# Substitutions in a minibinder against a surface-adhesin protein E-like domain

The target is a surface-adhesin protein E-like domain-containing protein from Pseudomonadota.

Target sequence: MIMRMVLVWAVLQIPITGYCSEWIYVTRDTMGDEFFVDRASFEQDEYKIFFRGLRNYSSPEKRFGSFSSVGKFEADCQAGGIRLHQFDYLSGKMGEGEVINSFPITDREWFNPRQGTVGSKQLDVVCFEIGKVSK

Starting binder: MLTAEDLERFRDLLLEEERRDDDDDDDDEEDEAFRRAIEELFILLSFYRLQSGTGDDGISFREVFARLRRRAERHGRRFARVVRRAIRRLRS

Folding the sequences together gives this model.
């Protein structure tokens, strides 16, 4: 009896090796959605940083019923720009669960976020974190 | 100004007008490509709202029209016709 329960528990405790996210809180909007960037995802090429950004929905997103979405973004810390490369809807909160829908972005237009926006706060976090590493 | 709710309604209108459009040249692959273009557009518009300083309040009709017109021109006359009809219904 006890040995069977321990075996099941031990199997469920096997760590999943591989990619681990390091979500840094950015801000919360007026709808209660929370925005994060994944410090572990940063890939720097001079002034440009690729990173994963997360939107954690306060209630299920209306189009697909997803609890979160994850975008692959590119920041230009010199120009103050950001653009989107990929966008995924996830079945769970905090980017967990199954990918419900996945959208490669074909129109990768640069945006320069205005001060006080979610985008500008994302840039501030990403560009500050890179500045700490690069000096 | 287009709120998040207005954008969702506009998406629904676009998809409805696409279904109503009787174009004999269309096939299932063209219909799917059209729907993917619509979804990408709304992902980009949602992203742009978060960057433009309108915050959660909205995005202007002019900015939406400019982006839709550029995409409509790339996808041909059917896309442009569907977009025009959806815009007309949204503003009515």

Every structure and binding effect described here is a computational prediction, not a measurement.

## Helix 2 and the target's hydrophobic face

The first mutant is E40D/F42L. Binder E40 lies against target I105 and T106 and hydrogen-bonds to T106 and the D107 backbone, while binder F42 grazes target R63. The predicted outcome is a decline from the starting design, which remains the incumbent, the best so far. L42 settles against R63, but D40 loses the hydrogen bonds and the binder shifts. Aspartate may be too short in this arrangement.

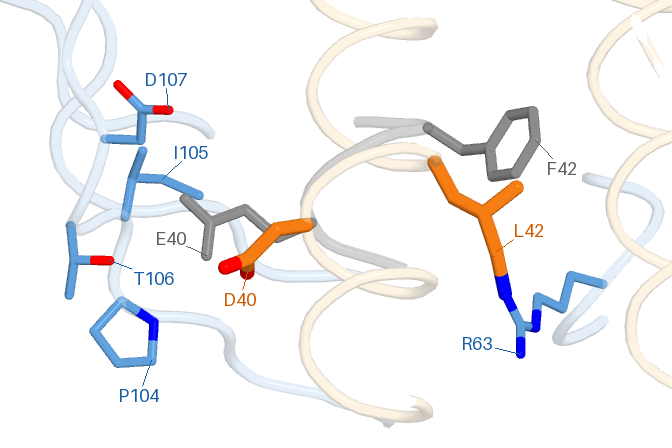
E40D/F42L near target R63 and P104 to D107, with old side chains gray, new ones orange and target residues blue. Dashes in these pictures mark polar contacts in a single prediction; the description keeps to bonds found in a majority of the models.

E40L/L50S changes the same glutamate along with binder L50, which rests on target F35 and V118 and makes backbone hydrogen bonds to V118 and G119. Affinity is estimated to be lower than the incumbent's. L40 keeps only I105, S50 hardly reaches the target, and the binder moves. Both lost hydrogen bonds and lost hydrophobic bulk probably count.

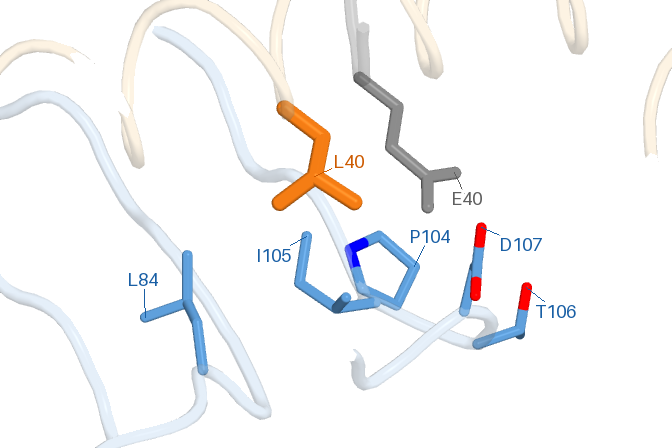
E40L with target L84 and P104 to D107.

E40Y/L50E again replaces the binder residues beside target I105 and F35. According to the model, binding decreases. Y40 retains I105 and the D107 backbone bond, and E50 forms a salt bridge with target R55. That bridge may not repay the cost of placing charge against F35 and V118.

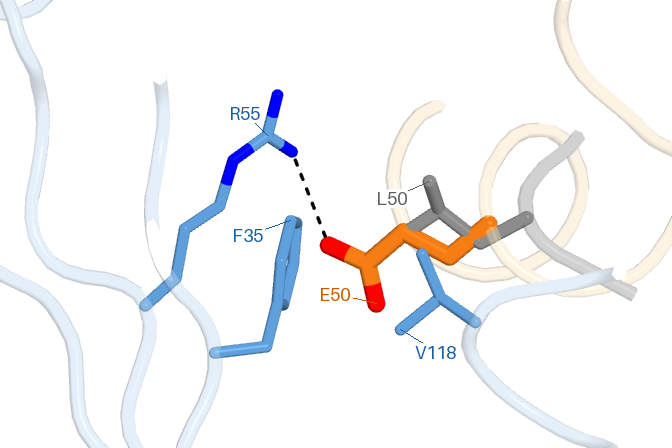
L50E with target F35, R55 and V118.

In R36K/F47Y, binder R36 only brushes target S102, whereas binder F47 nestles among target F73, I82, R83, L84 and F111. The computed call is a loss. K36 bonds to the S102 backbone. Y47 hydrogen-bonds to target Q122 but keeps only F73 of its old partners, and binder L50 loses its backbone bonds. The hydroxyl seems to draw the ring out of its hydrophobic site.

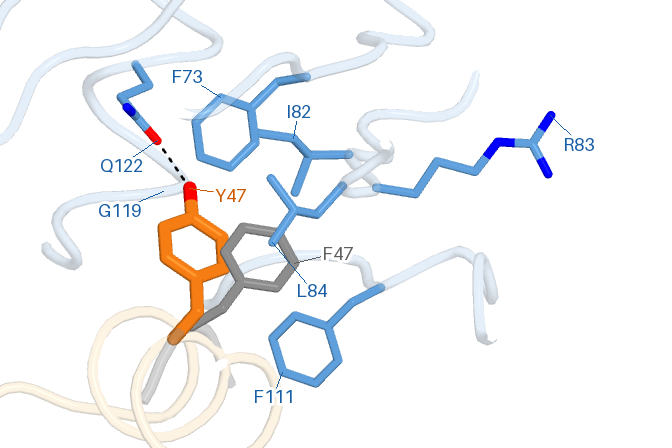
F47Y with target F73, I82, L84, F111 and Q122.

L50Y/Q51V alters the leucine on target F35 and V118, plus binder Q51, which touches target F111 and P113 and bonds to the R114 backbone. Predicted binding afterward: reduced, tentatively. Y50 adds target R55, and V51 bonds through its backbone to target T117 and G119 instead. Binder F47 leaves F111, suggesting that the pair disturbs neighboring packing.

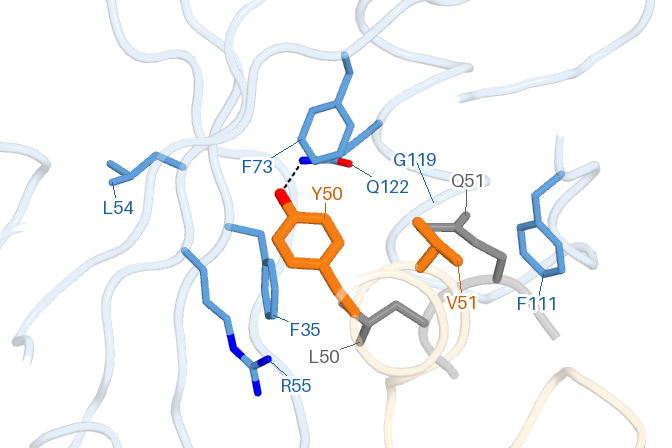
L50Y/Q51V with target F35, R55, F111 and G119.

F47M/R71H replaces the binder's ring between target F73 and F111 and, on helix 3, its salt bridge to target D107. With this pair, affinity is expected to hold steady, and the incumbent stays. M47 keeps F73 and L84, while H71 scarcely reaches D107. Apparently neither the ring nor that bridge is essential.

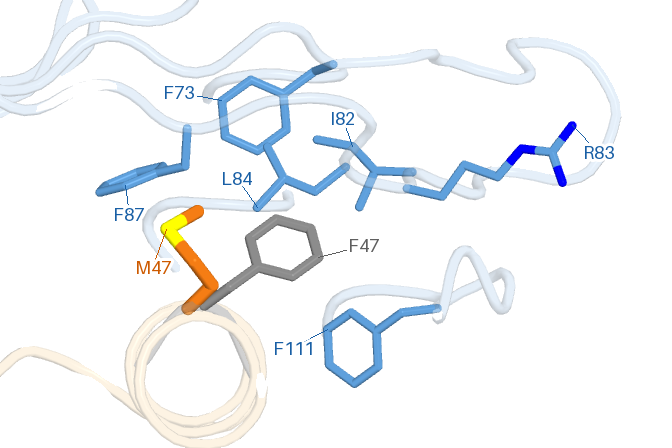
F47M with target F73, L84 and F111.

E39D/F47Y shortens binder E39, which leans on target F103, and revisits the ring beside target L84 and F111. The modelled result is a decline. D39 gains a salt bridge to target R63, but Y47 moves to target F35, F73 and F87 as the binder shifts. Again tyrosine abandons L84 and F111.

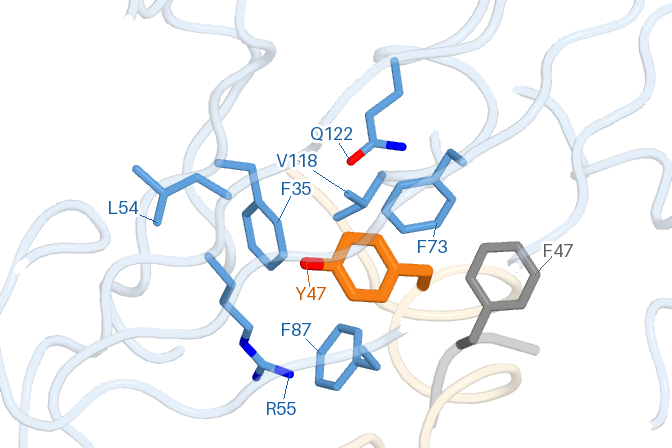
F47Y with target F35, F73 and F87.

E5L/F47Y pairs that ring substitution with one at binder E5, which has no stable target contact. Estimated affinity is below the incumbent's. L5 finds no partner either, and Y47 turns toward target F35, F87, V118 and Q122 in a displaced binder. Recurring with different companions, tyrosine looks like the shared problem.

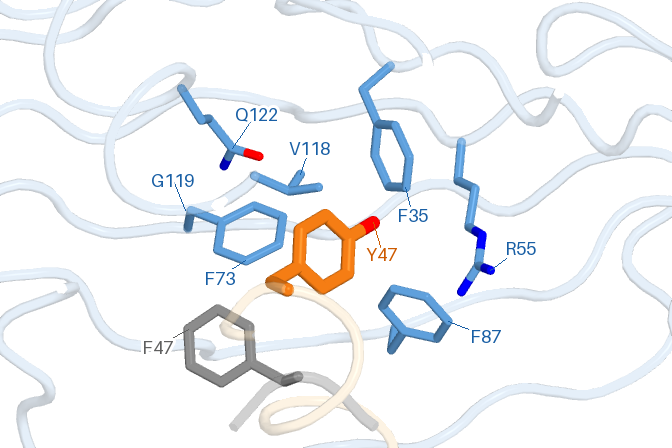
F47Y with target F35, F73, F87, V118 and Q122.

## Helix 2 and the loop that follows

In F42L/S52T, binder F42 skims target R63, and binder S52 skims target R114 and T117. The model indicates increased binding, and this mutant becomes the incumbent. Both new residues remain peripheral, so their own contacts do not explain the gain. Elsewhere, binder I43 reaches target I105 and binder R67 bonds to the target's W110 backbone, hinting at a subtle reseating.

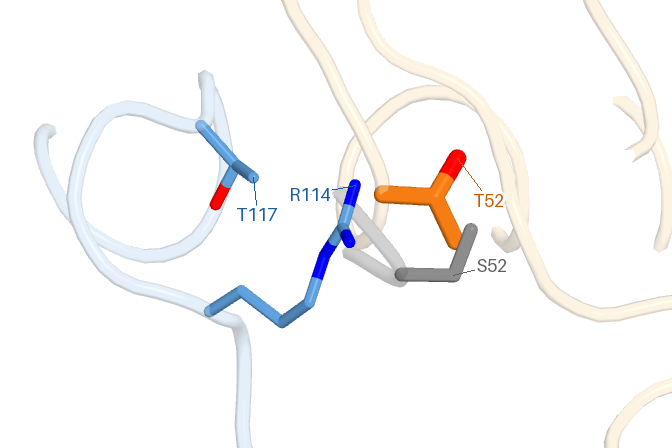
S52T with target R114 and T117.

Next comes E39Q/F47L. In the new incumbent, binder E39 forms a salt bridge with target R63 and touches F103, and binder F47 meets target F73, I82, R83 and F111. The predicted call is a gain, and both substitutions carry forward. Q39 hydrogen-bonds to target R63 and Y89 and lies against F64 and F103, while L47 fits among F73, L84 and F111. A neutral amide plausibly suits these aromatic surroundings, as compact leucine does its hydrophobic site, though credit cannot be divided. Helix 1 also gains contacts with target M31, R55 and K62, while binder E40 loses I105 and a backbone bond.

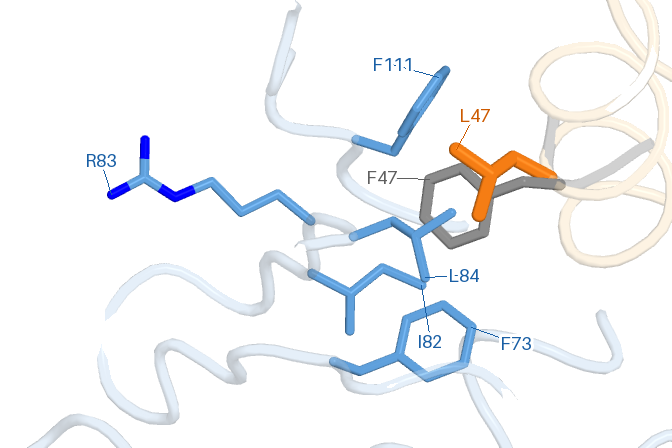
F47L with target F73, I82, L84 and F111.

Y48V/G53N changes binder Y48, resting on target F111, and binder G53, at the edge of target G116 and T117. Modelled binding afterward: tentatively reduced. The new residues keep the same partners, leaving the cause unclear. Valine is a poor helix former, and the loop may need glycine's flexibility.

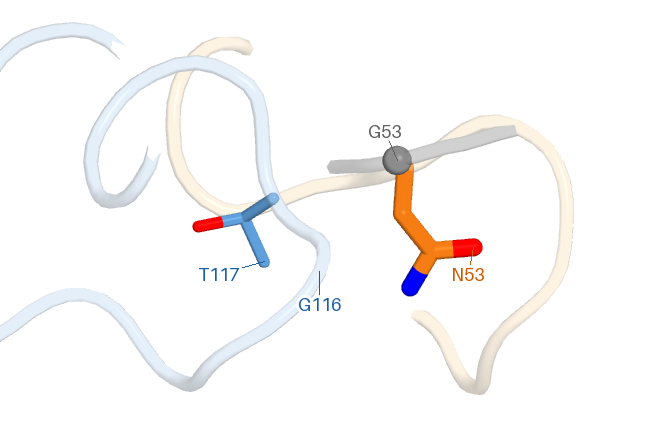
G53N with target G116 and T117.

E40D/Y48F alters binder E40, by now only grazing target T106, and the tyrosine on target F111. Should the binder carry both, its affinity is expected to rise, so this mutant takes over as incumbent. F48 stays on F111, D40 has no lasting contact, and binder R36 now engages target F103 and the P104 backbone. Unlike in the first mutant, E40 has little left to lose, which may be why aspartate is now acceptable.

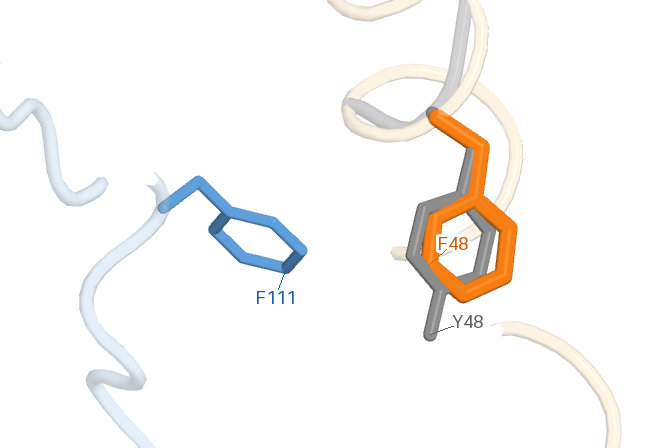
Y48F with target F111.

F48I/L50F replaces the binder's ring on target F111 and its leucine among target F35, F73 and V118. The predicted outcome is a steep decline. Both new residues keep those partners, so the contacts do not account for it. Phenylalanine may crowd position 50, and isoleucine, branched near the backbone like valine, may suit position 48 poorly.

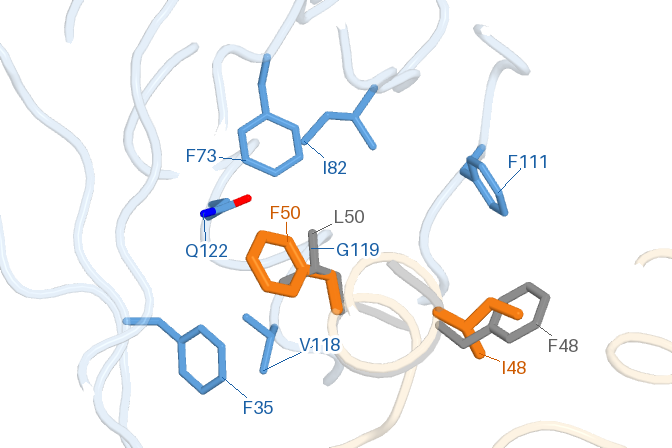
F48I/L50F with target F35, F73, F111 and V118.

## Helix 1 and the neighboring helices

In R11W/I43L, binder R11 starts with a salt bridge to target E61, and binder I43 sits among target F87, F103 and I105. Affinity is estimated to fall short of the incumbent's. W11 touches E61 without pairing charges. L43 adds target Y89, but binder R36 loses F103 and binder L47 loses F73. The missing bridge or the altered packing could be responsible.

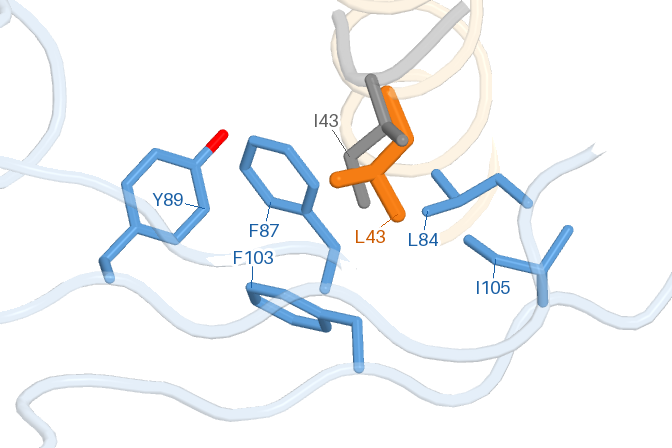
I43L with target F87, Y89, F103 and I105.

E8A/L44I changes binder E8, which contacts target M31 and pairs with target R55, and binder L44, which lies on target F111. In the model, binding decreases. A8 hardly meets M31, and I44 loses steady contact. With the acid gone, binder R11 sits near the like-charged R55, probably adding repulsion to the lost packing.

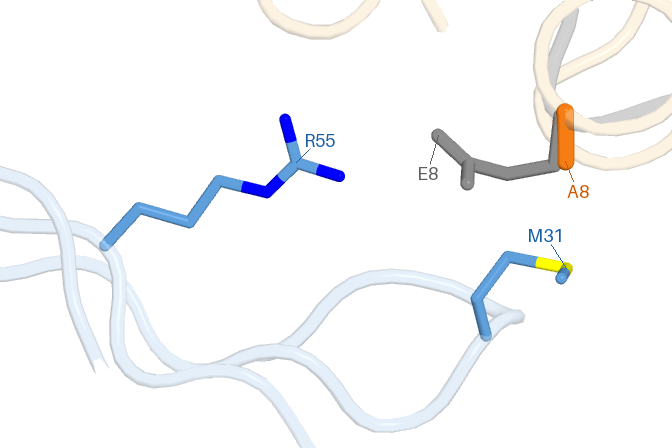
E8A with target M31 and R55.

R11M/I43P returns to the binder's bridge with target E61 and its isoleucine among target F87, F103 and I105. The computed call is a large loss. M11 moves to target R63, P43 retains only I105, and binder R36 and Q39 both lose hydrogen bonds. Proline cannot donate a backbone hydrogen bond and likely distorts helix 2.

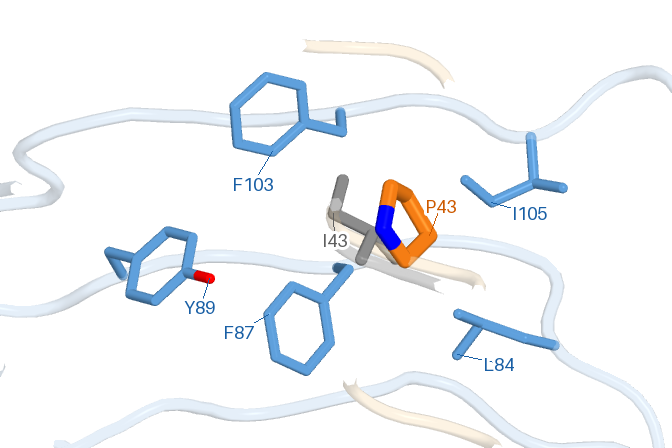
I43P with target F87, Y89, F103 and I105.

E5D/E18D shortens binder E5, now against target M31, and binder E18, salt-bridged to target R63. Predicted binding afterward: reduced, provisionally. D5 only grazes M31, and D18 has no stable partner. Charge is conserved, so the likely cause is shorter reach or aspartate's weaker preference for helices.

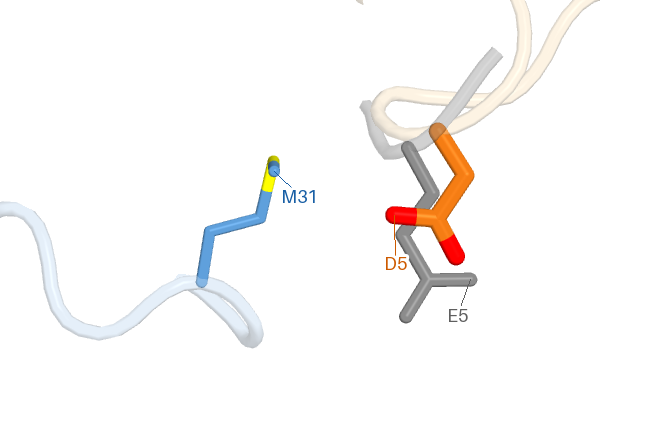
E5D with target M31.

D12E/L50Q alters binder D12, paired with target K62, and the leucine among target F35, F73 and V118. With these substitutions, affinity is predicted to fall sharply. E12 preserves the bridge, but Q50 loses F35, and binder E8 parts from target R55. A polar amide in this hydrophobic site is the likelier culprit, consistent with the serine and glutamate mutants.

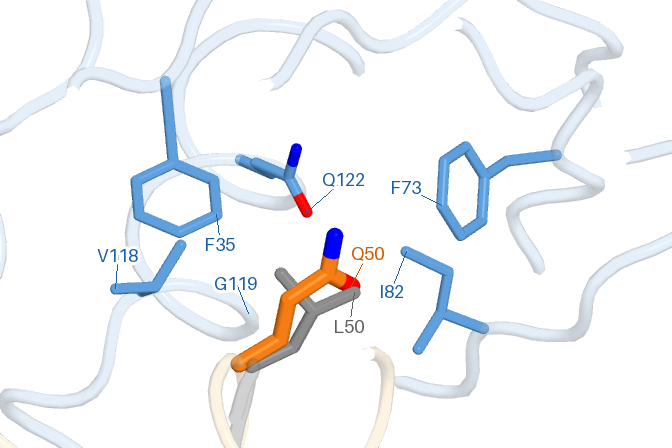
L50Q with target F35, F73, V118 and G119.

E8W/R67H replaces binder E8, beside target M31 and R55, and binder R67, which pairs with target E109 and rests on F111. The modelled outcome is a decline. W8 keeps M31, and H67 keeps F111 and hydrogen-bonds to E109, but both salt bridges vanish. New contacts from binder S46 and R49 apparently do not compensate.

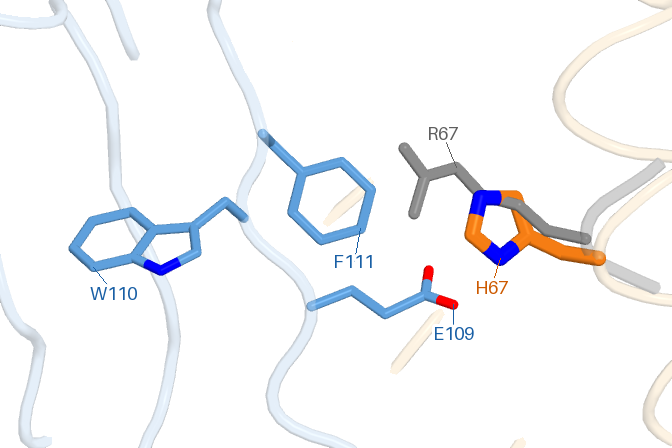
R67H with target E109, W110 and F111.

## The whole interface

The best design is the E40D/Y48F mutant, which also inherits F42L/S52T and E39Q/F47L. It is predicted to bind far better than the starting design, with a confidently modelled interface.

Final binder: MLTAEDLERFRDLLLEEERRDDDDDDDDEEDEAFRRAIQDLLILLSLFRLQTGTGDDGISFREVFARLRRRAERHGRRFARVVRRAIRRLRS

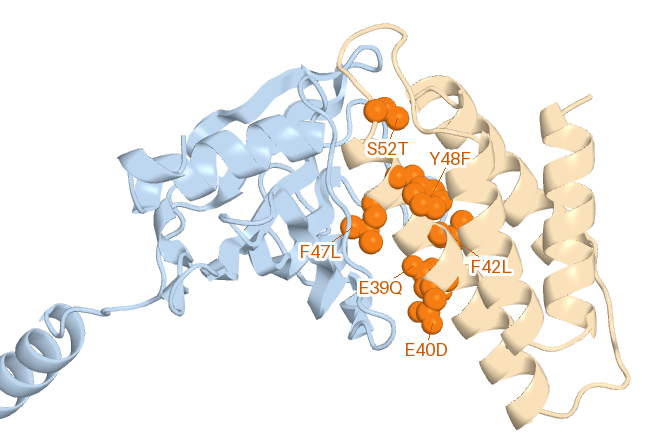
The final complex, with the target pale blue, the binder pale orange and side chains that differ from the start as orange spheres.

Substitutions were tried in pairs, so preferences at single positions are inferences. The predictions favor a hydrophobic face on binder helix 2: isoleucine at 43 against target F87, F103 and I105, leucine at 47 against F73, L84 and F111, and leucine at 50 against F35, F73 and V118. Binder L44 and F48 further cover target F111, and a neutral amide at 39 links target R63 and Y89.

Around this core, the predictions favor complementary charges with enough reach. Binder E8, D12 and E18 meet target R55, K62 and R63, while binder R11, R49 and R67 meet target E61, D29/D33 and E109. Binder R71 and R74 pair with target D107, although the R71 bridge appears dispensable.

The predictions disfavor tyrosine at 47, polar or aromatic residues at 50, proline at 43, valine or isoleucine at 48, isoleucine at 44, and shortening or neutralizing the charged side chains of helix 1 that face the target.